# Mutating a minibinder against a cupin protein

The target, a cupin domain-containing protein from Enterobacterales: MRWPQHALVICTAAMLSLLTFSAHAHGDKRSGVETETLLESEHAWDGTQYSAYPQGTPQLSVLKITIPPNSSLAWHQHPIPNAVYVQSGVVTVEKKSNGETRQVTAGQVLPEMVDTAHRGYTGNEGAVLIAFYAGKKGVPLPEPVK

The starting binder, 85 residues long: MRRRRARAEIIEDEDGNITAITIFDEDGDPETIYLGSRPITGDPADADYMIFSLENILDDHPDLDDDDREEVEDLIERFERLRRR

Folding the sequences together gives this model.
């Protein structure tokens, strides 16, 4: 049993590094550039795969949508992939065809459906949404659905 | 037991554009369905959006009171006439 003391020091240094890392994470303070991935997906929230971005003259749209409590948006669809960030509150998105829902809360990003009838609605707490569309000029964001 | 019906209230903006419909369920609990602030222009895309949205409200609320249902149906017919122009 002649394992050198420096091997124990190495293990101690590793454990000390874990302790210092834990202390920084516990403080929840940021001192430099940090990157957090909020969404990276080839699929909408219902599991359907995105096909393509639209062809044509690009037009980015970012909408701030404020939904009061006990409210819904009308059934609609859109022909482009989009991401919806919930800035505050709680929204539920519903798929018209089968009633499937996804609840989204503040800080989360929803990969929304393409060419699929859906709506968003709120309960006792309203919501503020930031919706990002990578669209094209001349294509309106909501399309009517039957 | 008395039969309760859902009720509808049409919401307009200051310019008279229809922006929302509030549905009161059988217990009187409200839900406001926002249609957006689309002006009535006769453009087929605008008229179709309103027609389909109002039809979906009727389909989602089969218990709607007969008078309120008729009011929504009259709105649909009005948008259908505008679309034909």
């Amino acid at each position: 049993m002649r394992w050198p003391q420096h091997a124990l020091v190495i293990c101690t240094a590793a454990m000390l590094s874990l302790l210092t890392f834990s202390a920084h994470a516990h403080g929840d303070k940021r001192s430099g550039v940090e990157t957090e991935t909020l969404l990276e997906s080839e699929h909408a929230w219902d599991g359907t795969q995105y096909s393509a971005y639209p062809q044509g003259t690009p037009q980015l749209s970012v909408l701030k949508i404020t939904i009061p409590p006990n409210s819904s948006l009308a059934w609609h669809q859109h022909p482009i992939p989009n991401a919806v960030y919930v800035q505050s509150g709680v929204v539920t998105v519903e798929k018209k065809s089968n009633g499937e829902t996804r609840q989204v809360t503040a800080g989360q990003v929803l990969p929304e459906m393409v060419d699929t009838a859906h709506r968003g609605y709120t309960g006792n707490e309203g919501a503020v949404l930031i919706a990002f569309y990578a669209g094209k000029k001349g294509v309106p964001l909501p399309e009517p659905v039957k | 037991m008395r039969r309760r019906r859902a009720r509808a209230e049409i919401i307009e903006d200051e310019d008279g554009n229809i922006t929302a419909i509030t549905i009161f369920d059988e217990d009187g609990d409200p839900e406001t369905i926002y249609l957006g602030s689309r002006p009535i222009t006769g453009d087929p895309a605008d008229a179709d959006y309103m027609i389909f949205s109002l039809e979906n409200i009727l389909d989602d609320h089969p218990d709607l009171d007969d008078d309120d249902r008729e009011e929504v149906e009259d709105l649909i017919e009005r948008f259908e006439r505008l679309r034909r122009r």

The site has two parts. The binder's third strand pairs, backbone to backbone, with target Asn70, Ser72 and Ala74, while its first helix lies against target loop residues Trp75, Pro144, Val145 and Lys146. None of these binders has been made or tested; all structures and outcomes are computed. Each variant is compared with the parent sequence, the best design so far.

## 1. Thr32→His + Asp60→Leu

Q: Should we expect Thr32→His + Asp60→Leu to leave binding intact, or change it?

A: Change it, much for the worse, by prediction. The binder sits differently. Strand residue 32 trades backbone hydrogen bonds to target Asn70 and Ser72 for contact with Ala74. Helix residue 60 loses its hydrogen bond to target Trp75 and meets Val145 and Lys146. The parent sequence stays.

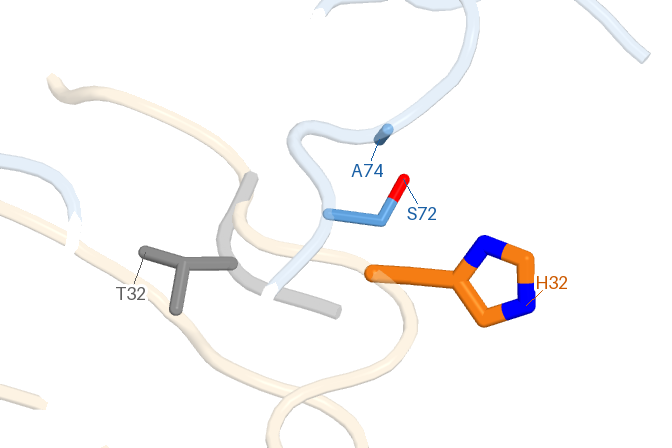
Thr32→His near target Ser72 and Ala74 (blue), with the old side chain (gray) overlaid on the pose of the new (orange). Each close-up shows one of several predicted models, with close polar atoms joined by dashes; the discussion ignores those that don't recur across predictions.

## 2. Tyr49→Trp

Q: Is binding enhanced by Tyr49→Trp?

A: Yes, predicted binding is enhanced. Tyrosine at this helix position touches target Pro144; tryptophan also reaches His76, Pro142 and Glu143. Its broader ring probably covers the proline-rich surface better. This variant becomes the parent sequence.

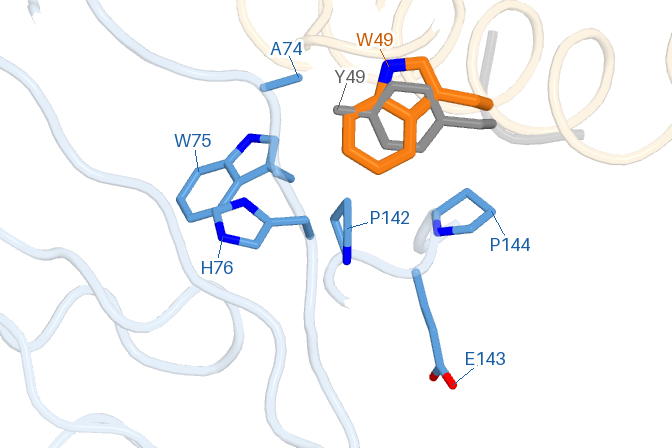
Tyr49→Trp beside target His76, Pro142, Glu143 and Pro144.

## 3. Tyr34→Leu + Phe52→Asn

Q: Does Tyr34→Leu + Phe52→Asn bring about stronger binding?

A: No, modelled binding weakens greatly, and no reliable complex emerges. In the parent sequence, which we keep, strand residue Tyr34 rests on target Pro68 and Ser71, and helix residue Phe52 on target Pro144 through Lys146. Losing either ring could be responsible.

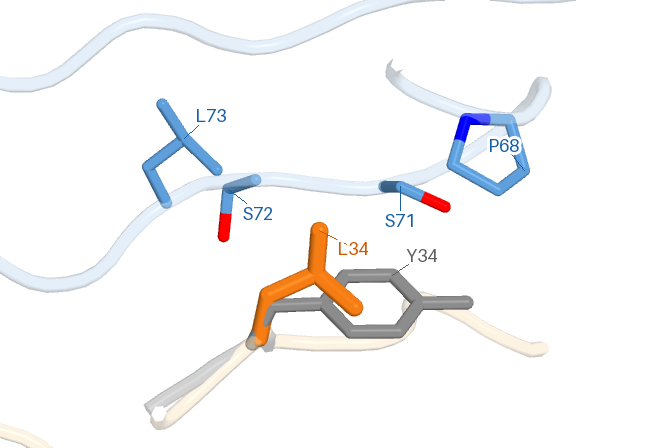
Tyr34→Leu, placed on the earlier pose, near target Pro68 and Ser71.

## 4. Thr32→Val

Q: Does Thr32→Val leave binding unchanged?

A: No, computed binding falls steeply. Residue 32 loses its backbone bonds to target Asn70 and Ser72 and touches Ala74, while binder Asn56 gains contact with target Lys146. Valine has threonine's shape without its hydroxyl, so that group may help align the strand. Threonine stays.

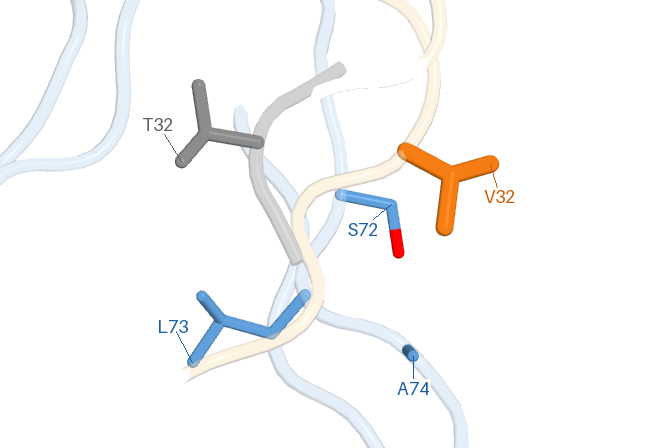
Thr32→Val in the new pose, near target Ser72, Leu73 and Ala74.

## 5. Arg2→Pro

Q: Does Arg2→Pro improve the fit at the interface?

A: No, predicted binding is about the same. Neither side chain at this loop position makes lasting contact with the target. We keep arginine.

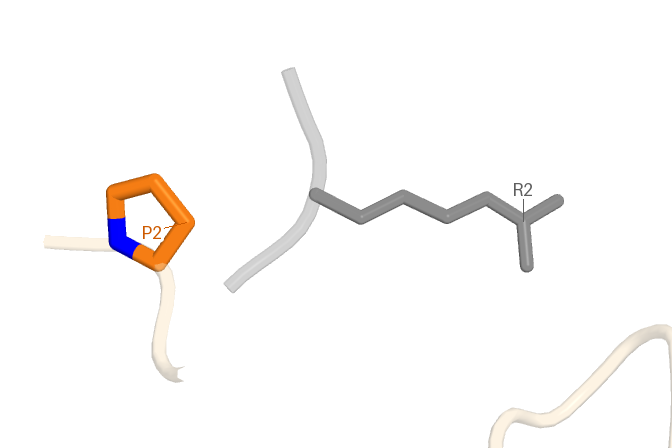
Arg2→Pro, with no target residue close enough to draw.

## 6. Arg38→Ile + Asn56→Trp

Q: Should Arg38→Ile + Asn56→Trp preserve binding, or change it?

A: The prediction is far worse, with no dependable placement of the binder. Loop residue Arg38 only grazes target Pro142, whereas helix residue Asn56 lies against target Trp75 and hydrogen-bonds to the Val145 backbone. Tryptophan may be too bulky there, though the two effects cannot be separated. Neither mutation is kept.

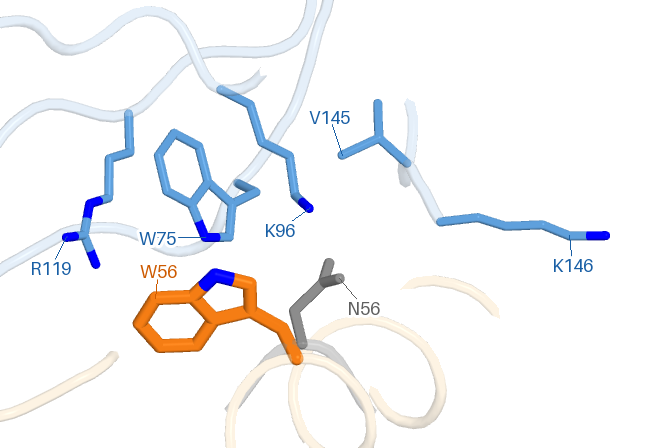
Asn56→Trp, placed on the earlier pose, near target Trp75, Lys96 and Val145.

## 7. Arg38→Asp + Asp48→Ser

Q: Is binding enhanced by Arg38→Asp + Asp48→Ser?

A: No, modelled binding is diminished. Asp38 meets target Pro142 more fully than arginine does, while helix residue 48 loses its faint touch on target Pro144. Binder Pro39 gains target Leu73, and binder Ile40 gains target Leu63 and Tyr133. These mostly added contacts do not explain the decline. The parent sequence stands.

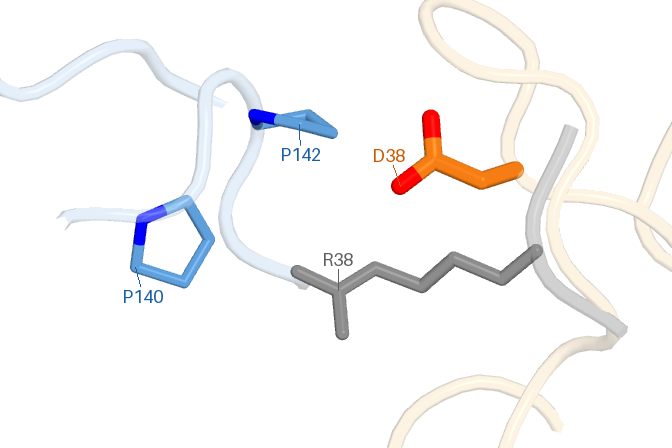
Arg38→Asp beside target Pro140 and Pro142.

## 8. Phe52→Val

Q: Does Phe52→Val give stronger binding than the parent sequence has?

A: No, predicted binding roughly matches it. Valine still covers target Pro144, Val145 and Lys146, suggesting that a small hydrophobic group suffices. Binder Glu55 gains a salt bridge to target Lys146, and binder Asn56 a hydrogen bond to target Lys96, without net benefit. The variant is not adopted.

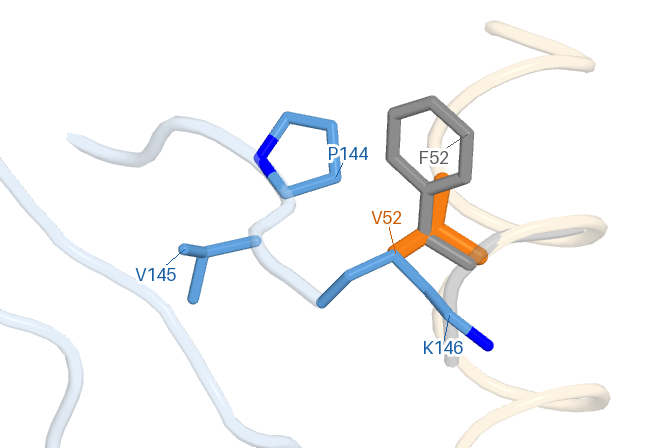
Phe52→Val beside target Pro144, Val145 and Lys146.

## 9. Phe52→Trp + Asn56→Ile

Q: Does Phe52→Trp + Asn56→Ile leave binding unchanged?

A: No, computed binding drops sharply, and the binder's position becomes uncertain. Isoleucine's side chain cannot replace asparagine's hydrogen bond to target Val145, and tryptophan may crowd target Pro144 through Lys146. Either could matter, and both are discarded.

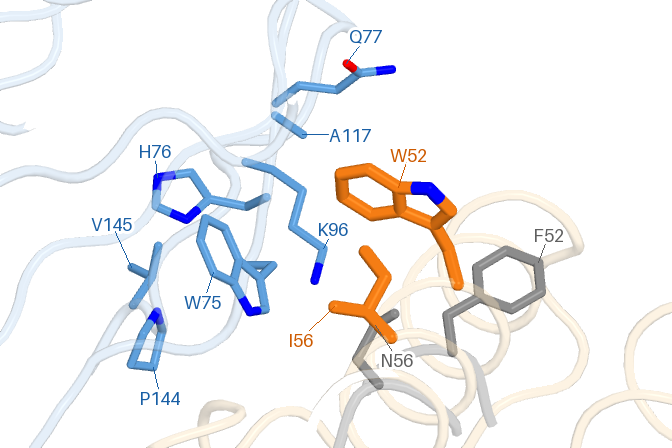
Phe52→Trp + Asn56→Ile near target Trp75, Pro144 and Val145.

## 10. Asn56→Gln

Q: Does Asn56→Gln improve complementarity?

A: No, predicted binding is much worse, with no trustworthy bound structure. Glutamine keeps the amide but adds a carbon. Lying against target Trp75 while bonding to the Val145 backbone seems to require asparagine's length as well as its polarity. Asparagine stays.

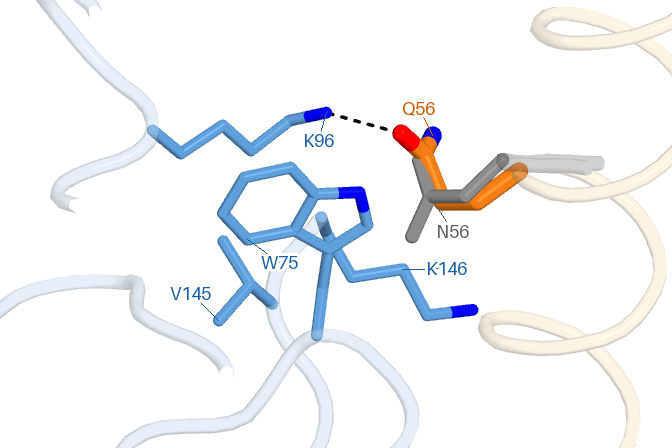
Asn56→Gln near target Trp75, Lys96, Val145 and Lys146.

## 11. Glu31→Phe + Phe52→Val

Q: Should we expect Glu31→Phe + Phe52→Val to leave binding intact, or change it?

A: Change it for the better, by prediction. Strand residue 31 exchanges a hydrogen bond to target Ser72 for packing across Asn70, Ser71, Ser72 and Tyr121. Binder Val52 retains phenylalanine's contacts. Since Phe52→Val alone is neutral, the new ring probably supplies the gain. Both mutations join Trp49 in the parent sequence.

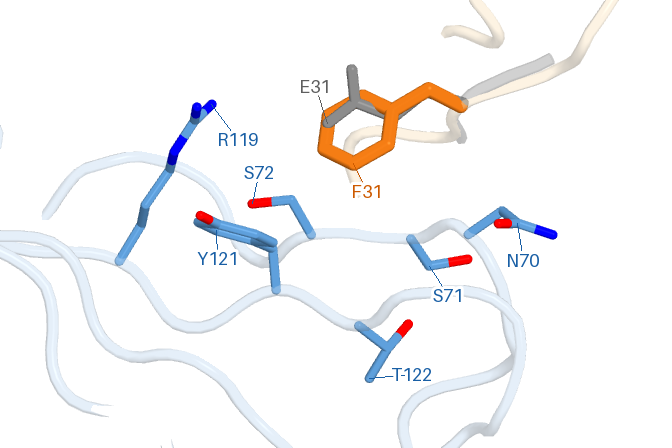
Glu31→Phe beside target Asn70, Ser71, Ser72 and Tyr121.

## 12. Pro39→Met + Asp60→Glu

Q: Is binding enhanced by Pro39→Met + Asp60→Glu?

A: No, computed binding is reduced. Loop residue 39 loses contact with target Leu141. Glu60 keeps the hydrogen bond to target Trp75 and adds packing there, while binder Asn56 gains target Lys96 and Lys146. Losing proline's contact or rigidity may outweigh these additions. We keep neither mutation.

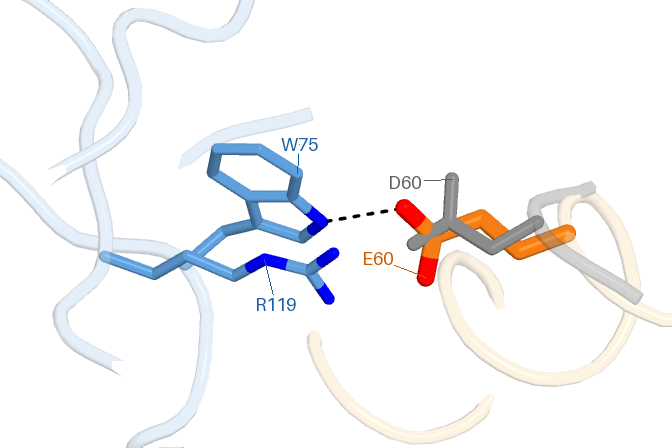
Asp60→Glu near target Trp75 and Arg119.

## 13. Ile40→Thr + Thr41→Ser

Q: Does Ile40→Thr + Thr41→Ser strengthen binding?

A: No, modelled binding stays about level. Neither loop position engages the target steadily before or after, which may be why smaller, more polar side chains are tolerated. The parent sequence is retained.

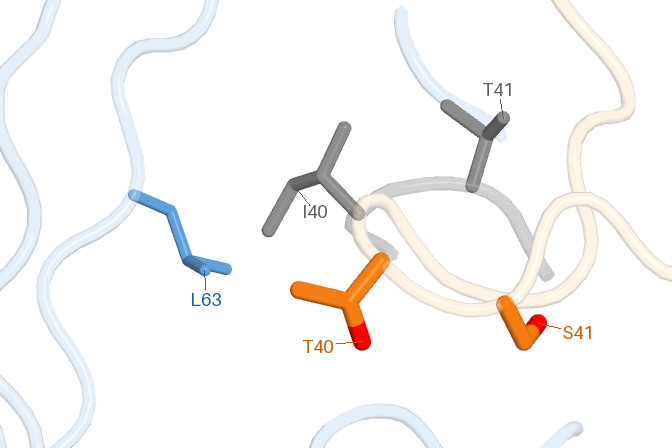
Ile40→Thr + Thr41→Ser in the new pose, near target Leu63.

## 14. Glu9→Leu + Leu82→Val

Q: Does Glu9→Leu + Leu82→Val leave binding unchanged?

A: No, predicted binding goes far down, and no convincing complex forms. Neither Glu9, in the binder's first strand, nor Leu82, in its second helix, steadily touches the target, so contacts offer no explanation. Both mutations are dropped.

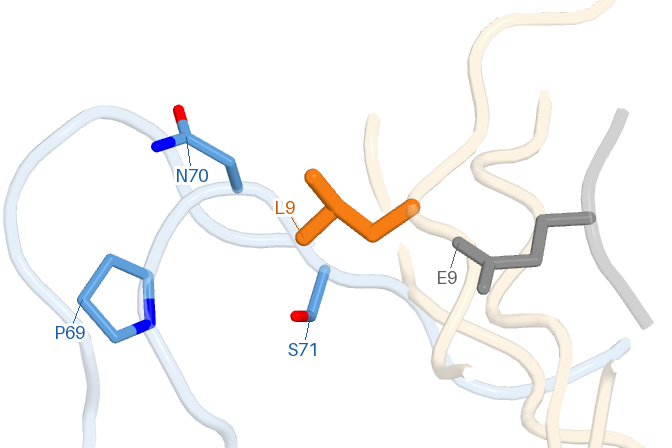
Glu9→Leu, placed on the earlier pose, near target Pro69, Asn70 and Ser71.

## 15. Phe31→Leu + Ser53→Ala

Q: Does Phe31→Leu + Ser53→Ala improve the fit?

A: No, modelled binding worsens greatly. Residue 31 keeps target Ser72 but leaves Asn70, Ser71 and Tyr121 for Leu73 and Ala74. Helix residue 53 goes from brushing target Ala74 to resting on Pro144. The binder seems to slip, and either mutation could contribute. The parent sequence stays.

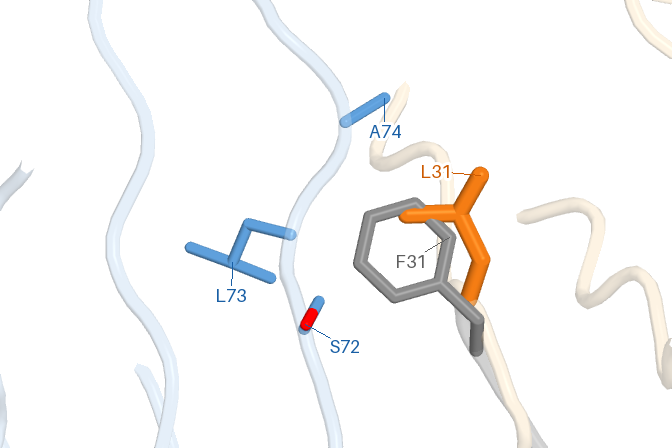
Phe31→Leu in the new pose, near target Ser72, Leu73 and Ala74.

## 16. Pro39→Asn + Asp60→Val

Q: Should Pro39→Asn + Asp60→Val preserve binding, or change it?

A: Expected binding is far weaker, and the binder cannot be placed reliably. Valine cannot supply aspartate's hydrogen bond to target Trp75, and polar asparagine is probably a poorer partner than proline for target Leu141. Neither is carried forward.

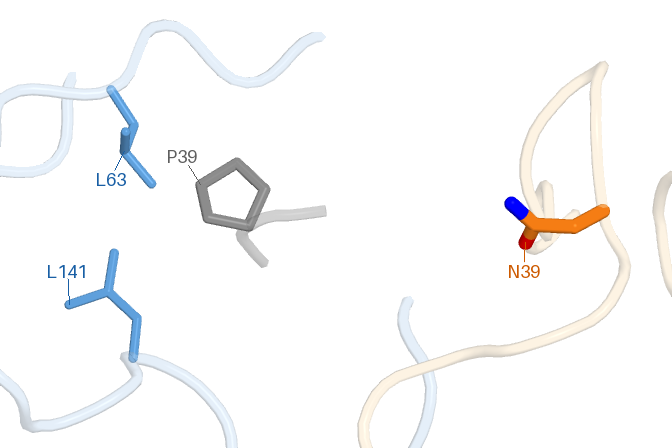
Pro39→Asn, placed on the earlier pose, near target Leu63 and Leu141.

## 17. Glu9→Leu

Q: Is binding enhanced by Glu9→Leu alone?

A: No, predicted binding is greatly diminished, again without a credible complex. This mutation therefore does harm without Leu82→Val. Binder Glu9 has no steady target contact, so the effect may be indirect, perhaps through folding or charge. Glutamate stays.

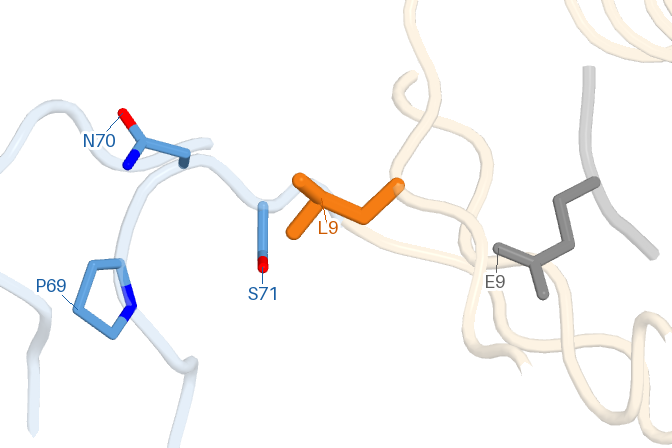
Glu9→Leu alone, placed on the earlier pose, near target Pro69, Asn70 and Ser71.

## What this target wants

The best design carries Glu31→Phe + Tyr49→Trp + Phe52→Val and is predicted to bind far better than the start, with a confidently modelled interface: MRRRRARAEIIEDEDGNITAITIFDEDGDPFTIYLGSRPITGDPADADWMIVSLENILDDHPDLDDDDREEVEDLIERFERLRRR

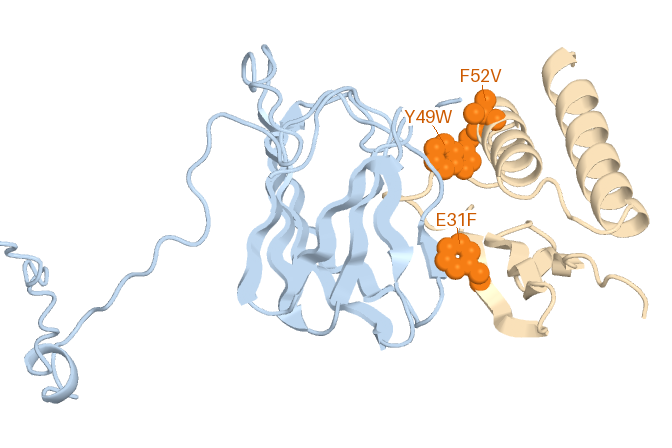
The final complex, with the target pale blue, the binder pale orange and the mutated side chains as orange spheres.

Along the binder's strand, the predictions favor an aromatic ring at 31 against target Tyr121, with Thr32 and Tyr34 pairing to the target backbone at Asn70, Ser72 and Ala74. In the following loop, they lean toward Pro39 against target Leu141.

On the helix, they favor a broad ring at 49, spanning target His76 and Pro142 through Pro144, and a hydrophobic residue at 52, where valine suffices. Binder Glu55 pairs with target Lys146. Asparagine is preferred at 56 for target Trp75 and the Val145 backbone. Binder Asp60 also bonds to that tryptophan, though its evidence, like Pro39's, comes only from paired mutations.

The predictions argue against replacing binder Thr32 or Asn56, even with close relatives, and against leucine at binder position 9, despite glutamate's lack of steady target contact there.